# Editing a minibinder against a viral deaminase-domain protein

The target is a CMP/dCMP-type deaminase domain-containing protein from unclassified Caudoviricetes.

Target sequence: MTEADRPSWDQVWMQMAITIAARSKCERAQIGCVIVASDQTVISSSYNGPAPSFPASGPCSNWCERARTGETDDTYSNCPACHSEANAIARADWSRTVGATAFVSGSVCINCAKLLAAAQIVRVVHIVNDGDSHRNPETVEQFLMSCGIEVNRIDSTTVQE

Starting binder: MKFSDFDVSGFSSDDRFLAYHLYLMMRRALKQNGGRPTEEQRQRMKDAAEILFDDPAVKAAHKDFVDRFFS

Modelled complex:
């Protein structure tokens, strides 16, 4: 990376979300989330997996119907309760989420968009891949915007490994 | 108070997911305040319930649950 190509803050935080996603035990998808305050400090980070208070033991097929049955679904969850953005919110100091930005290394689903809105997140940055059309990213983005939340997509090819 | 104390039997699977995560948020908030709820926390969780759910009956059930949780 040259000085002229110095990454933006959005690229930095998205790279962190991608990096933490590698801790996911999910065999189908590894998604990460980083919630950042307006002063560029990290409020919370997590990845898809069991909820923070749930003991993370045994294979994911014990907790996630999709892992157990092999059903295809682009939401990629070890269990229904455990998207990366939901886990990041559950770990967050809620006094700090007001006015924050959430970075998600995959397409945000409608349920997690509702959680982000409820946490008073004001900006969501996510990666939407060509295969994500069935997750209705435009509808999810419209929901977020209707809540007054700024929404941006970041191209995965511009984020450093 | 446990999540199982809340009757979600009539909820859709999406609403159950959201209900569980609202419970986790409330539990986190209470733990950070040493187990002593504030009026600000209670109101904020009711506001969250208003955002999370579309069905008025589900919203009302959650606002009642918030009041019971923070009583």
């Amino acid at each position: 990376m040259t000085e002229a190509d110095r990454p933006s803050w959005d690229q930095v935080w998205m790279q962190m979300a991608i990096t933490i996603a590698a801790r996911s035990k999910c065999e189908r998808a590894q998604i990460g989330c980083v919630i950042v305050a307006s002063d560029q400090t990290v409020i919370s980070s997590s990845y898809n997996g069991p909820a923070p208070s749930f003991p993370a033991s045994g294979p994911c097929s014990n907790w996630c119907e999709r892992a157990r049955t092999g059903e295809t679904d682009d939401t990629y969850s070890n269990c229904p309760a455990c998207h990366s953005e939901a886990n990041a919110i559950a770990r967050a100091d809620w006094s700090r989420t007001v006015g924050a930005t959430a970075f998600v290394s995959g397409s945000v689903c409608i349920n997690c968009a509702k959680l982000l809105a409820a946490a008073q997140i004001v900006r969501v940055v996510h990666i939407v891949n060509d295969g994500d059309s069935h997750r209705n990213p435009e509808t999810v983005e419209q929901f977020l915007m209707s809540c007054g939340i700024e929404v941006n997509r970041i191209d995965s090819t511009t984020v450093q490994e | 108070m446990k999540f199982s104390d809340f009757d979600v039997s009539g909820f859709s699977s999406d609403d159950r997911f959201l209900a569980y995560h609202l419970y986790l948020m409330m539990r986190r908030a209470l733990k950070q305040n040493g187990g002593r709820p504030t009026e600000e926390q209670r109101q904020r969780m009711k506001d969250a319930a208003e955002i999370l759910f579309d069905d008025p009956a589900v919203k009302a059930a959650h606002k009642d649950f918030v009041d019971r949780f923070f009583s």

All structures and effects on binding described here are computed estimates, and none has been tested by experiment.

## Asp14 to Glu and Asp54 to Ala

Binder Asp14 hydrogen-bonds to target Asn111, and binder Asp54, in a loop, forms a salt bridge with target Lys114. With Glu14 and Ala54, is the candidate expected to keep, gain or lose binding?

Prediction: Likely to lose a great deal, so the starting design remains the reference, the best so far. Glu14 touches target Asn111 without the hydrogen bond, Ala54 makes no lasting contact, and binder Arg44 loses its bonds to target Thr97 and Ala119. These polar losses probably add up.

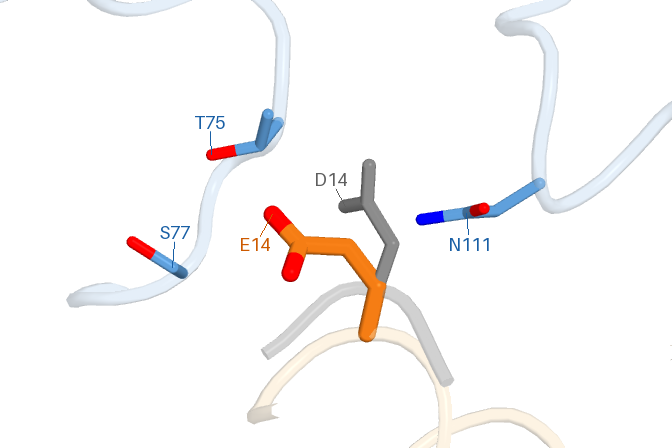
Asp14 to Glu, with the old side chain gray, the new one orange, and target Thr75, Ser77 and Asn111 blue. Only one of the repeated predictions is pictured each time, with dashes for its possible hydrogen bonds; the text counts only contacts that most of the models share.

## Leu18 to Ile and Arg27 to Asn

On the binder's first helix, Leu18 rests against target Asn111, Lys114 and Leu115, while Arg27 hydrogen-bonds to target Ser53. What do Ile18 and Asn27 do to binding?

Prediction: They impair it severely. No reliable complex emerges, so contacts cannot explain the loss. Isoleucine branches near the backbone and may fit poorly, but neither edit is isolated.

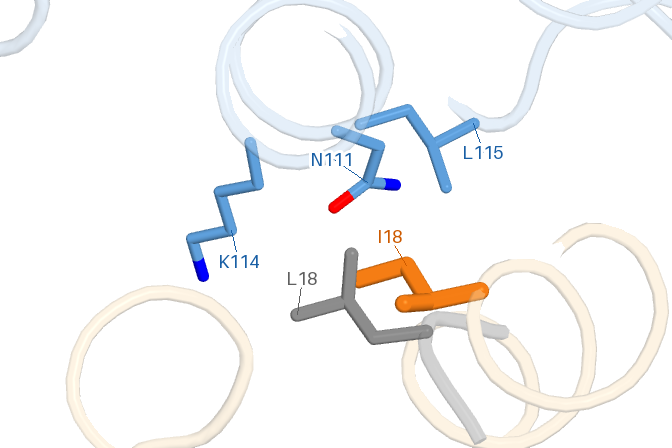
Leu18 to Ile, beside target Asn111, Lys114 and Leu115.

## Lys46 to Arg

Lys46, on the binder's second helix, has no lasting contact with the target. Is arginine there better, worse or a tie?

Prediction: Better, and this candidate becomes the reference. Arg46 does not engage the target either, so the contacts leave the gain unexplained.

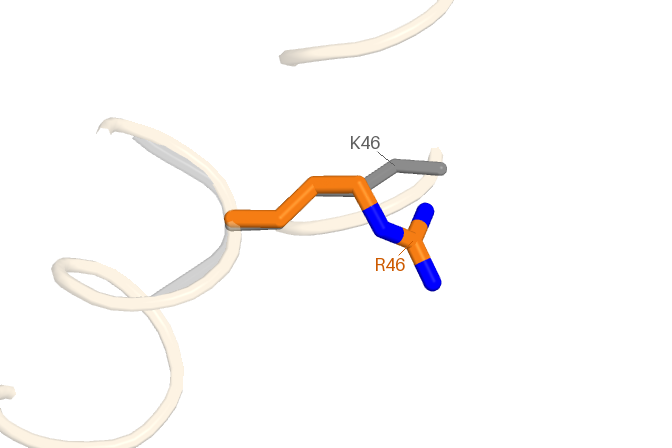
Lys46 to Arg, with no target residue near enough to draw.

## Gln41 to Met

Gln41, also on the binder's second helix, has no regular partner on the target. Is methionine a neutral replacement?

Prediction: No, it is detrimental, and the reference stays. Met41 reaches target Trp94, and binder Ala48 replaces binder Ile51 against target Ala118, while binder Arg27 loses its bond to target Ser53. The losses may outweigh the new packing.

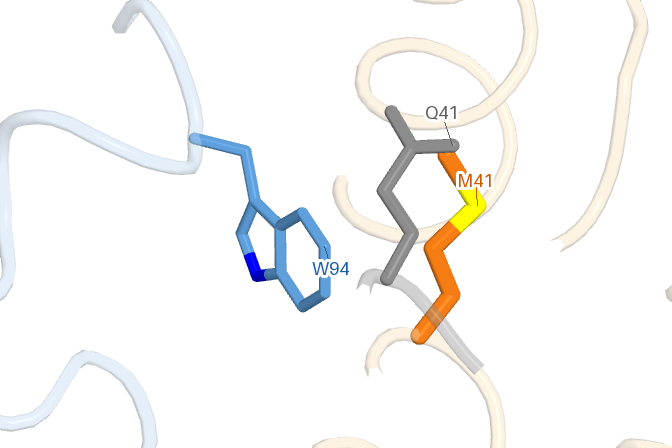
Gln41 to Met, near target Trp94.

## Gln32 to Asp and Met45 to Phe

Binder Gln32 hydrogen-bonds to target Asp93 and the backbone of target Ala92, and binder Met45 lies against target Trp94. Are Asp32 and Phe45 a gain or a loss?

Prediction: Seemingly a loss. Phe45 keeps the tryptophan contact, but Asp32 sits close to the equally negative target Asp93, and binder Arg28 loses a backbone bond to target Ala92. Charge repulsion is a plausible contributor.

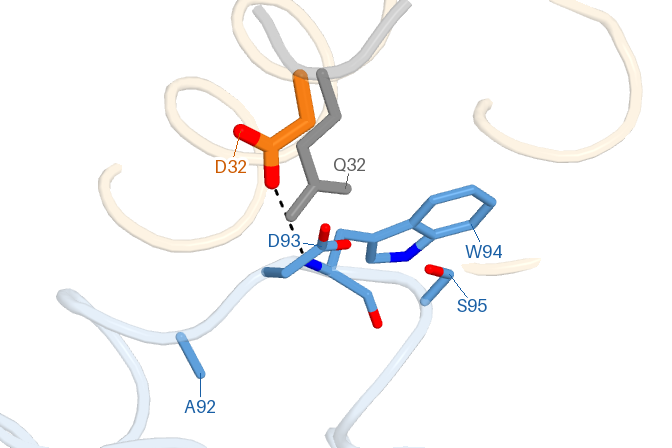
Gln32 to Asp, with target Ala92, Asp93, Trp94 and Ser95.

## His21 to Asn

His21, on the binder's first helix, touches target Ala86 and Leu115. Should asparagine there keep, gain or lose binding?

Prediction: Likely to keep it, and the reference is unchanged. The smaller Asn21 retains only target Leu115, and binder Arg27 lets go of target Ser53. Neither lost contact appears essential.

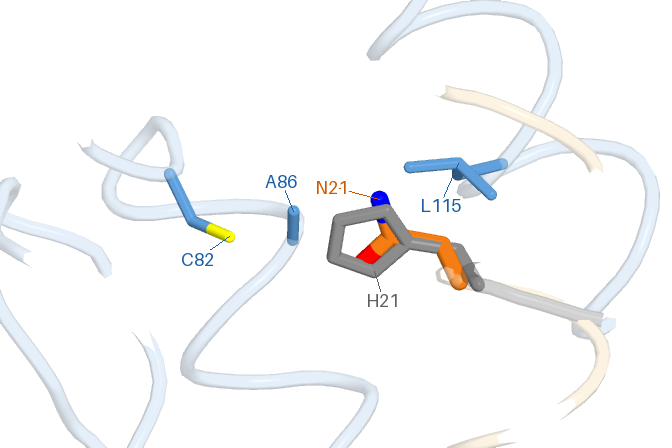
His21 to Asn, near target Cys82, Ala86 and Leu115.

## His21 to Glu and Met45 to Phe

Binder His21 meets target Ala86 and Leu115, and binder Met45 meets target Trp94. How do Glu21 and Phe45 affect binding?

Prediction: They impair it greatly, leaving no dependable arrangement to inspect. Burying a charge against nonpolar residues could be costly, though Phe45 may share the blame.

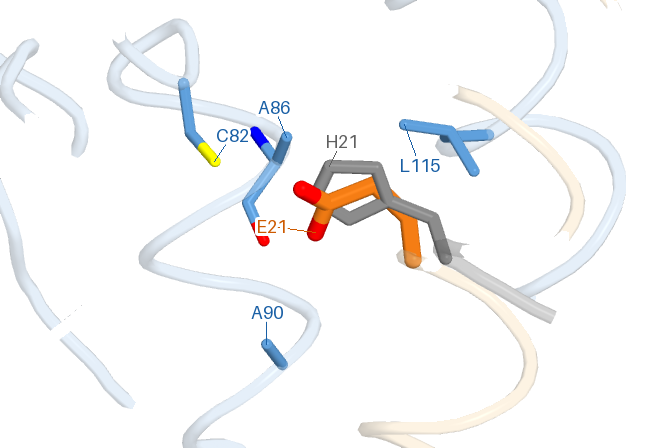
His21 to Glu, with target Cys82, Ala86, Ala90 and Leu115.

## Arg27 to Lys and Gln41 to Met

Binder Arg27 hydrogen-bonds to target Ser53, while binder Gln41 makes no sustained contact. Is a candidate with Lys27 and Met41 better, worse or a tie?

Prediction: Better, and both edits enter the reference. Neither new side chain holds onto the target, so the contacts offer no explanation. Met41 alone is unfavorable, which suggests that Lys27 or the combination matters.

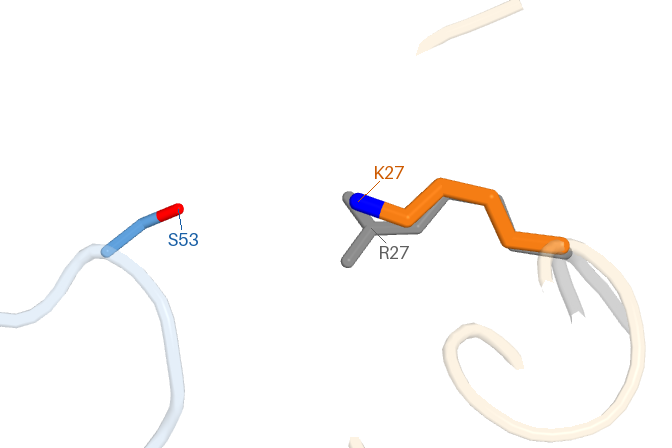
Arg27 to Lys, near target Ser53.

## Gln32 to Tyr and Asp54 to Glu

Binder Gln32 touches target Asp93, and binder Asp54 pairs with target Lys114. Is switching to Tyr32 and Glu54 neutral?

Prediction: No, it is highly detrimental. Tyr32 keeps its neighbor, and binder Arg28 shifts its backbone bond from target Arg91 to Ala90. Glu54 only grazes target Lys114, suggesting that the salt bridge depends on side-chain length as well as charge.

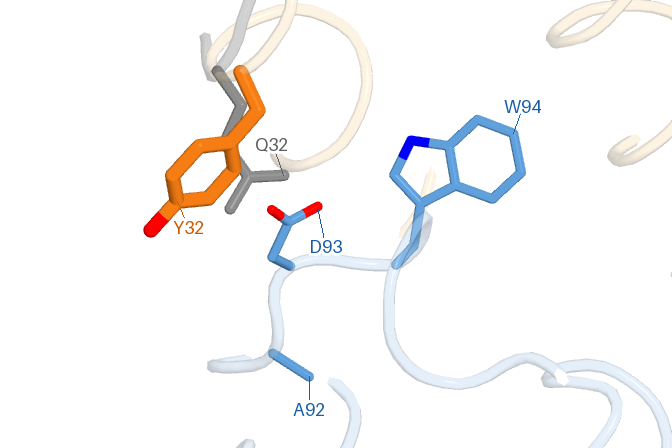
Gln32 to Tyr, beside target Ala92, Asp93 and Trp94.

## Leu18 to Phe and Arg28 to Tyr

Binder Leu18 sits among target Asn111, Lys114 and Leu115, and binder Arg28 bonds to the backbone of target Arg91. Do Phe18 and Tyr28 bring a gain or a loss?

Prediction: Seemingly a large loss. Phe18 keeps the same neighbors, and Tyr28 lies against target Arg91 and Ala92 without the hydrogen bond. Despite new contacts with target Ser53 and Trp94, binder Asp14 loses packing and binder Asp54 its salt bridge, perhaps displaced by the bulkier Phe18.

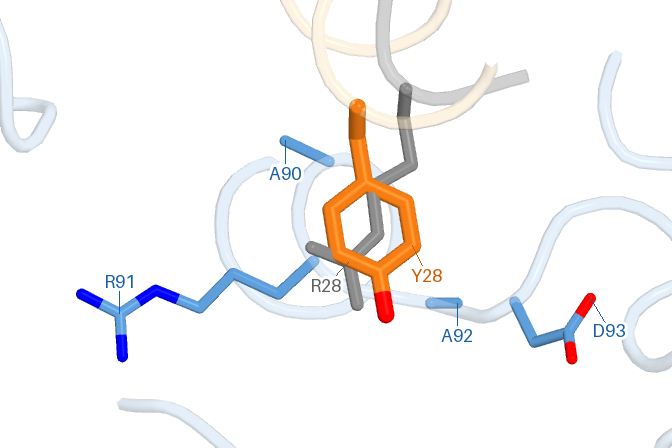
Arg28 to Tyr, with target Ala90, Arg91, Ala92 and Asp93.

## Tyr20 to Trp and Gln32 to Leu

Binder Tyr20 touches target Ala51 and bonds to the backbone of target Pro52, while binder Gln32 touches target Asp93. Would Trp20 and Leu32 keep, gain or lose binding?

Prediction: Likely to keep it, and neither edit is adopted. Trp20 disengages, while Leu32 stays against target Asp93. Target Trp94 exchanges binder Met25 for binder Ala29, Glu40 and Met41. The tyrosine's contacts seem dispensable or compensated.

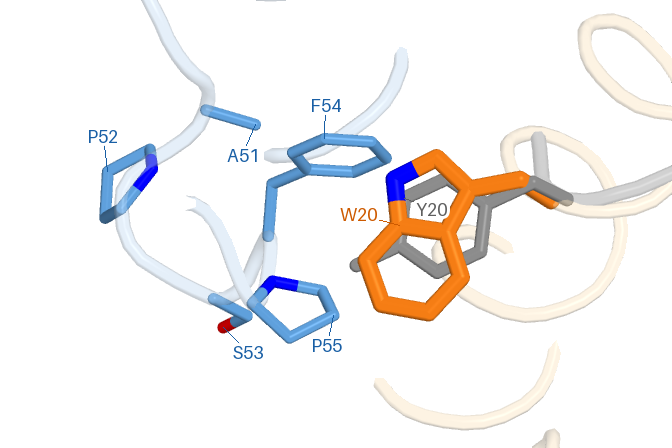
Tyr20 to Trp, near target Ala51, Pro52, Ser53 and Phe54.

## Leu18 to Tyr

Binder Leu18 nestles against target Asn111, Lys114 and Leu115. What does tyrosine there do to binding?

Prediction: It impairs binding sharply. Tyr18 hydrogen-bonds to target Asn111 but leaves target Leu115. As with Phe18, binder Asp14 loses packing and binder Asp54 its salt bridge, and new contacts with target Ser53, Ala86 and Ala90 do not compensate. An aromatic ring is probably too bulky here.

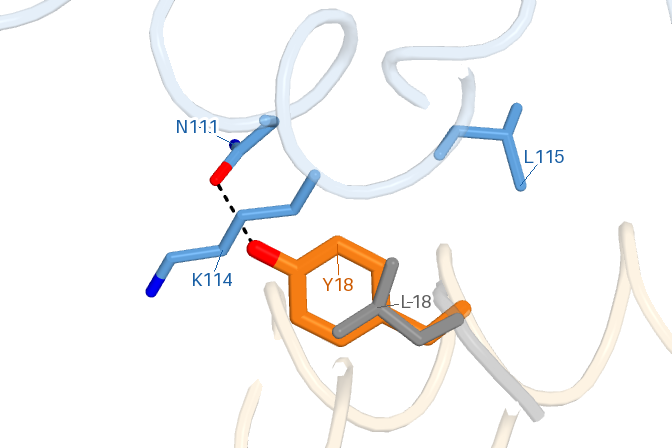
Leu18 to Tyr, beside target Asn111, Lys114 and Leu115.

## Phe17 to Glu and Arg28 to Val

Binder Phe17 covers target Cys82, Asn111 and Leu115, and binder Arg28 bonds to the backbone of target Arg91. Are Glu17 and Val28 better, worse or a tie?

Prediction: Far worse, with no trustworthy placement of the binder. Either edit could be responsible: glutamate puts charge on a largely nonpolar patch, and valine's side chain cannot form a hydrogen bond.

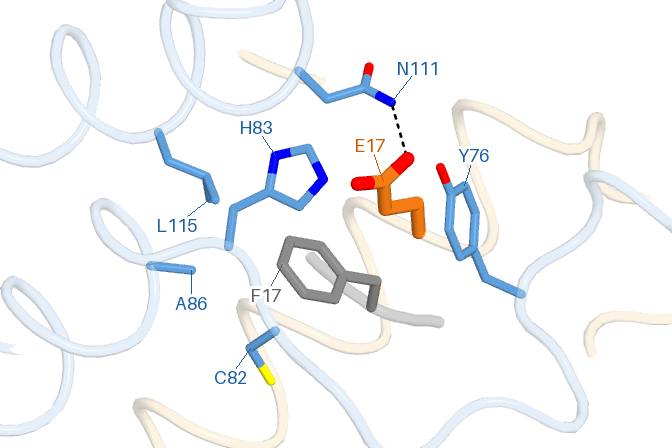
Phe17 to Glu, with target residues including Cys82, Asn111 and Leu115.

## Asp14 to Gln and His21 to Phe

Binder Asp14 hydrogen-bonds to target Asn111, and binder His21 touches target Cys82, Ala86 and Leu115. Are Gln14 and Phe21 neutral for binding?

Prediction: No, they are strongly detrimental. Gln14 preserves the bond and Phe21 meets target Ala86, Ala90 and Leu115, but binder Leu18 slips off target Lys114. These modest changes explain little, although the lost charge or the larger ring may matter.

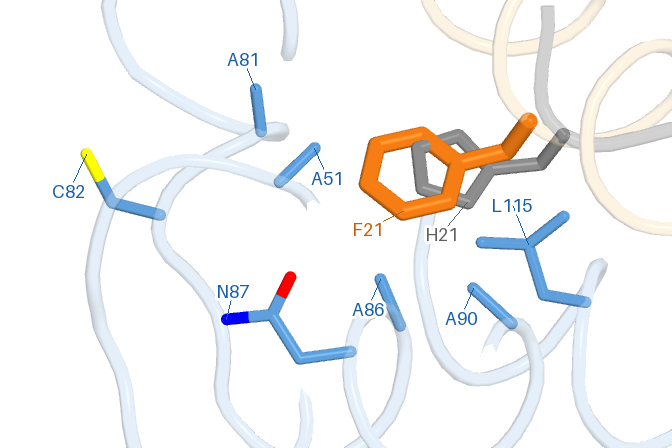
His21 to Phe, with target residues including Cys82, Ala86, Ala90 and Leu115.

## Leu24 to Asn and Ala48 to Asp

Binder Leu24 rests on target Pro52 and Ala90, while binder Ala48 just brushes target Ala118. Would Asn24 and Asp48 be a gain or a loss?

Prediction: Seemingly a heavy loss, and no convincing complex forms. Both edits face polar groups toward nonpolar surface, where they would probably shed water without finding new partners.

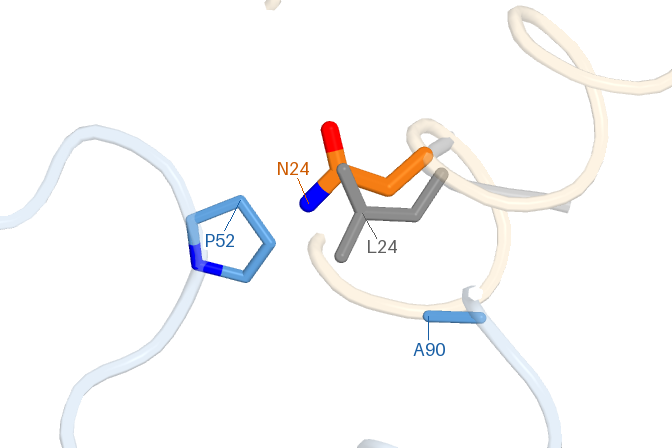
Leu24 to Asn, laid onto the reference's pose, near target Pro52 and Ala90.

## Leu24 to Lys and Leu52 to Tyr

Binder Leu24 contacts target Pro52 and Ala90, and Leu52, on the binder's second helix, contacts target Lys114, Leu115 and Ala118. Should Lys24 and Tyr52 keep, gain or lose binding?

Prediction: Likely to lose much of it. The binder's position is too uncertain to read contacts. Charge at position 24, bulk at 52, or both may spoil the hydrophobic fit.

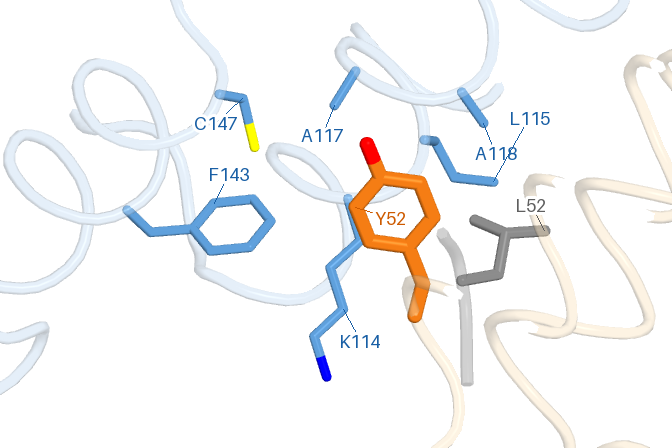
Leu52 to Tyr, with target residues including Lys114, Leu115 and Ala118.

## His21 to Asn and His62 to Val

Binder His21 touches target Cys82, Ala86 and Leu115, while His62, on the binder's third helix, has no stable target contact. What do Asn21 and Val62 do to binding?

Prediction: They enhance it, and both join the reference. Asn21 touches only target Leu115, and Val62 stays off the interface. Binder Ala29, Glu40 and Met41 gather around target Trp94 as binder Met25 leaves it, but that shift also accompanies the tie with Trp20 and Leu32. Since Asn21 alone ties with an earlier reference, Val62 may help indirectly, though it is never tested separately.

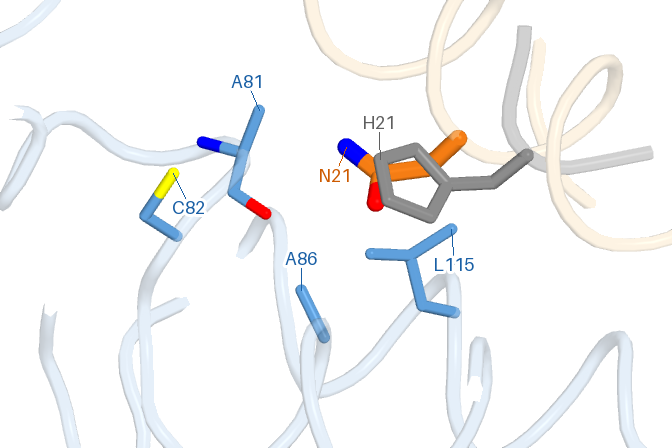
His21 to Asn, near target Ala81, Cys82, Ala86 and Leu115.

## Gln32 to Leu

Binder Gln32 now touches target Asp93 and hydrogen-bonds to the backbone of target Trp94. Is leucine better, worse or a tie?

Prediction: A tie, so the reference keeps glutamine. Leu32 retains the aspartate contact without the hydrogen bond, and binder Arg44 gains contact with target Gln120. That bond seems to contribute little.

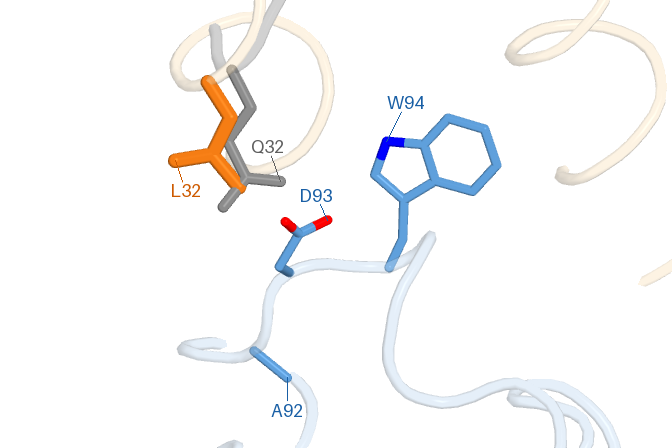
Gln32 to Leu, beside target Ala92, Asp93 and Trp94.

## Leu18 to Val

Binder Leu18 spans target Asn111, Lys114 and Leu115. Is shortening it to valine neutral?

Prediction: No, it is very detrimental. Val18 reaches only target Asn111, and binder Phe17, Glu40 and Ile51 lose target Leu115, Trp94 and Ala117, respectively. Alongside the other replacements here, this suggests a site matched to leucine's length and shape.

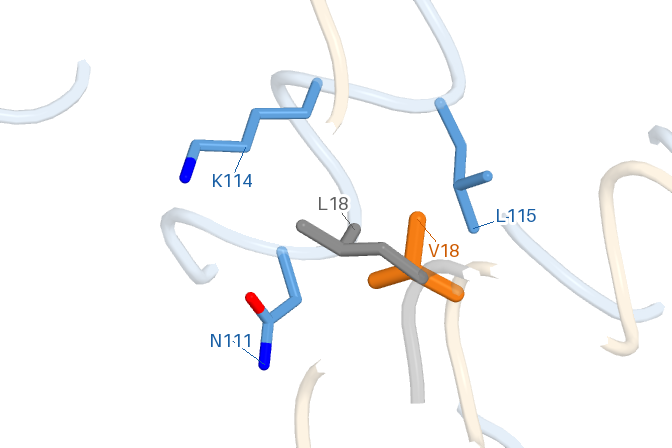
Leu18 to Val, beside target Asn111, Lys114 and Leu115.

## Which design comes out best?

The best design carries His21 to Asn, Arg27 to Lys, Gln41 to Met, Lys46 to Arg and His62 to Val. It is predicted to bind far better than the start, with a confidently modeled interface.

Final binder: MKFSDFDVSGFSSDDRFLAYNLYLMMKRALKQNGGRPTEEMRQRMRDAAEILFDDPAVKAAVKDFVDRFFS

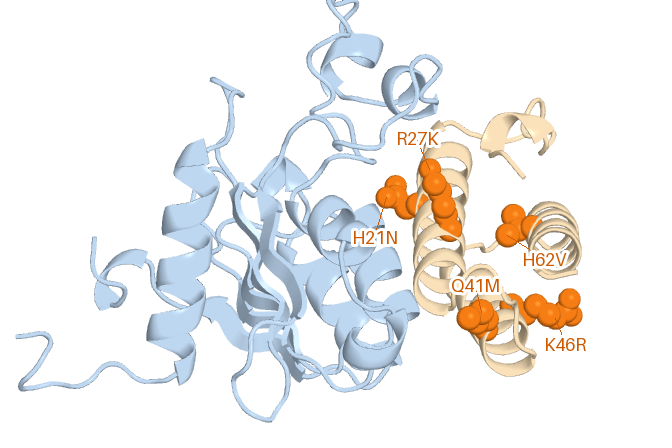
The final complex, with the target pale blue, the binder pale orange and side chains that differ from the start as orange spheres.

## What does this target want from a binder?

The predictions favor a closely fitted hydrophobic center. Binder Phe17, Leu18 and Leu52 surround target Leu115, binder Ala48 and Ile51 meet target Ala118, and binder Leu24 and Met25 cover target Ala90 and Ile89. Leucine at 18 has the clearest support, since both valine and tyrosine fare much worse as single edits.

Around that center, the favored designs keep short acidic side chains at binder positions 14 and 54, facing target Asn111 and Lys114. Binder Arg28 bonds to the backbone of target Arg91, and binder Arg44, never edited, bonds to target Thr97 and the backbones of target Trp94 and Ala119. Binder Ala29, Glu40 and Met41 also pack around that tryptophan. Binder position 21 accepts histidine or asparagine, and 32 accepts glutamine or leucine. Positions off the interface also deserve attention, since every predicted gain involves one.

The predictions discourage charged or polar replacements at binder positions 17, 24 and 48, aromatic rings at 18 and 52, glutamate or phenylalanine at 21, an acid beside target Asp93, and losing the salt bridge to target Lys114. Most of these cautions come from paired edits, so each residue's share remains uncertain.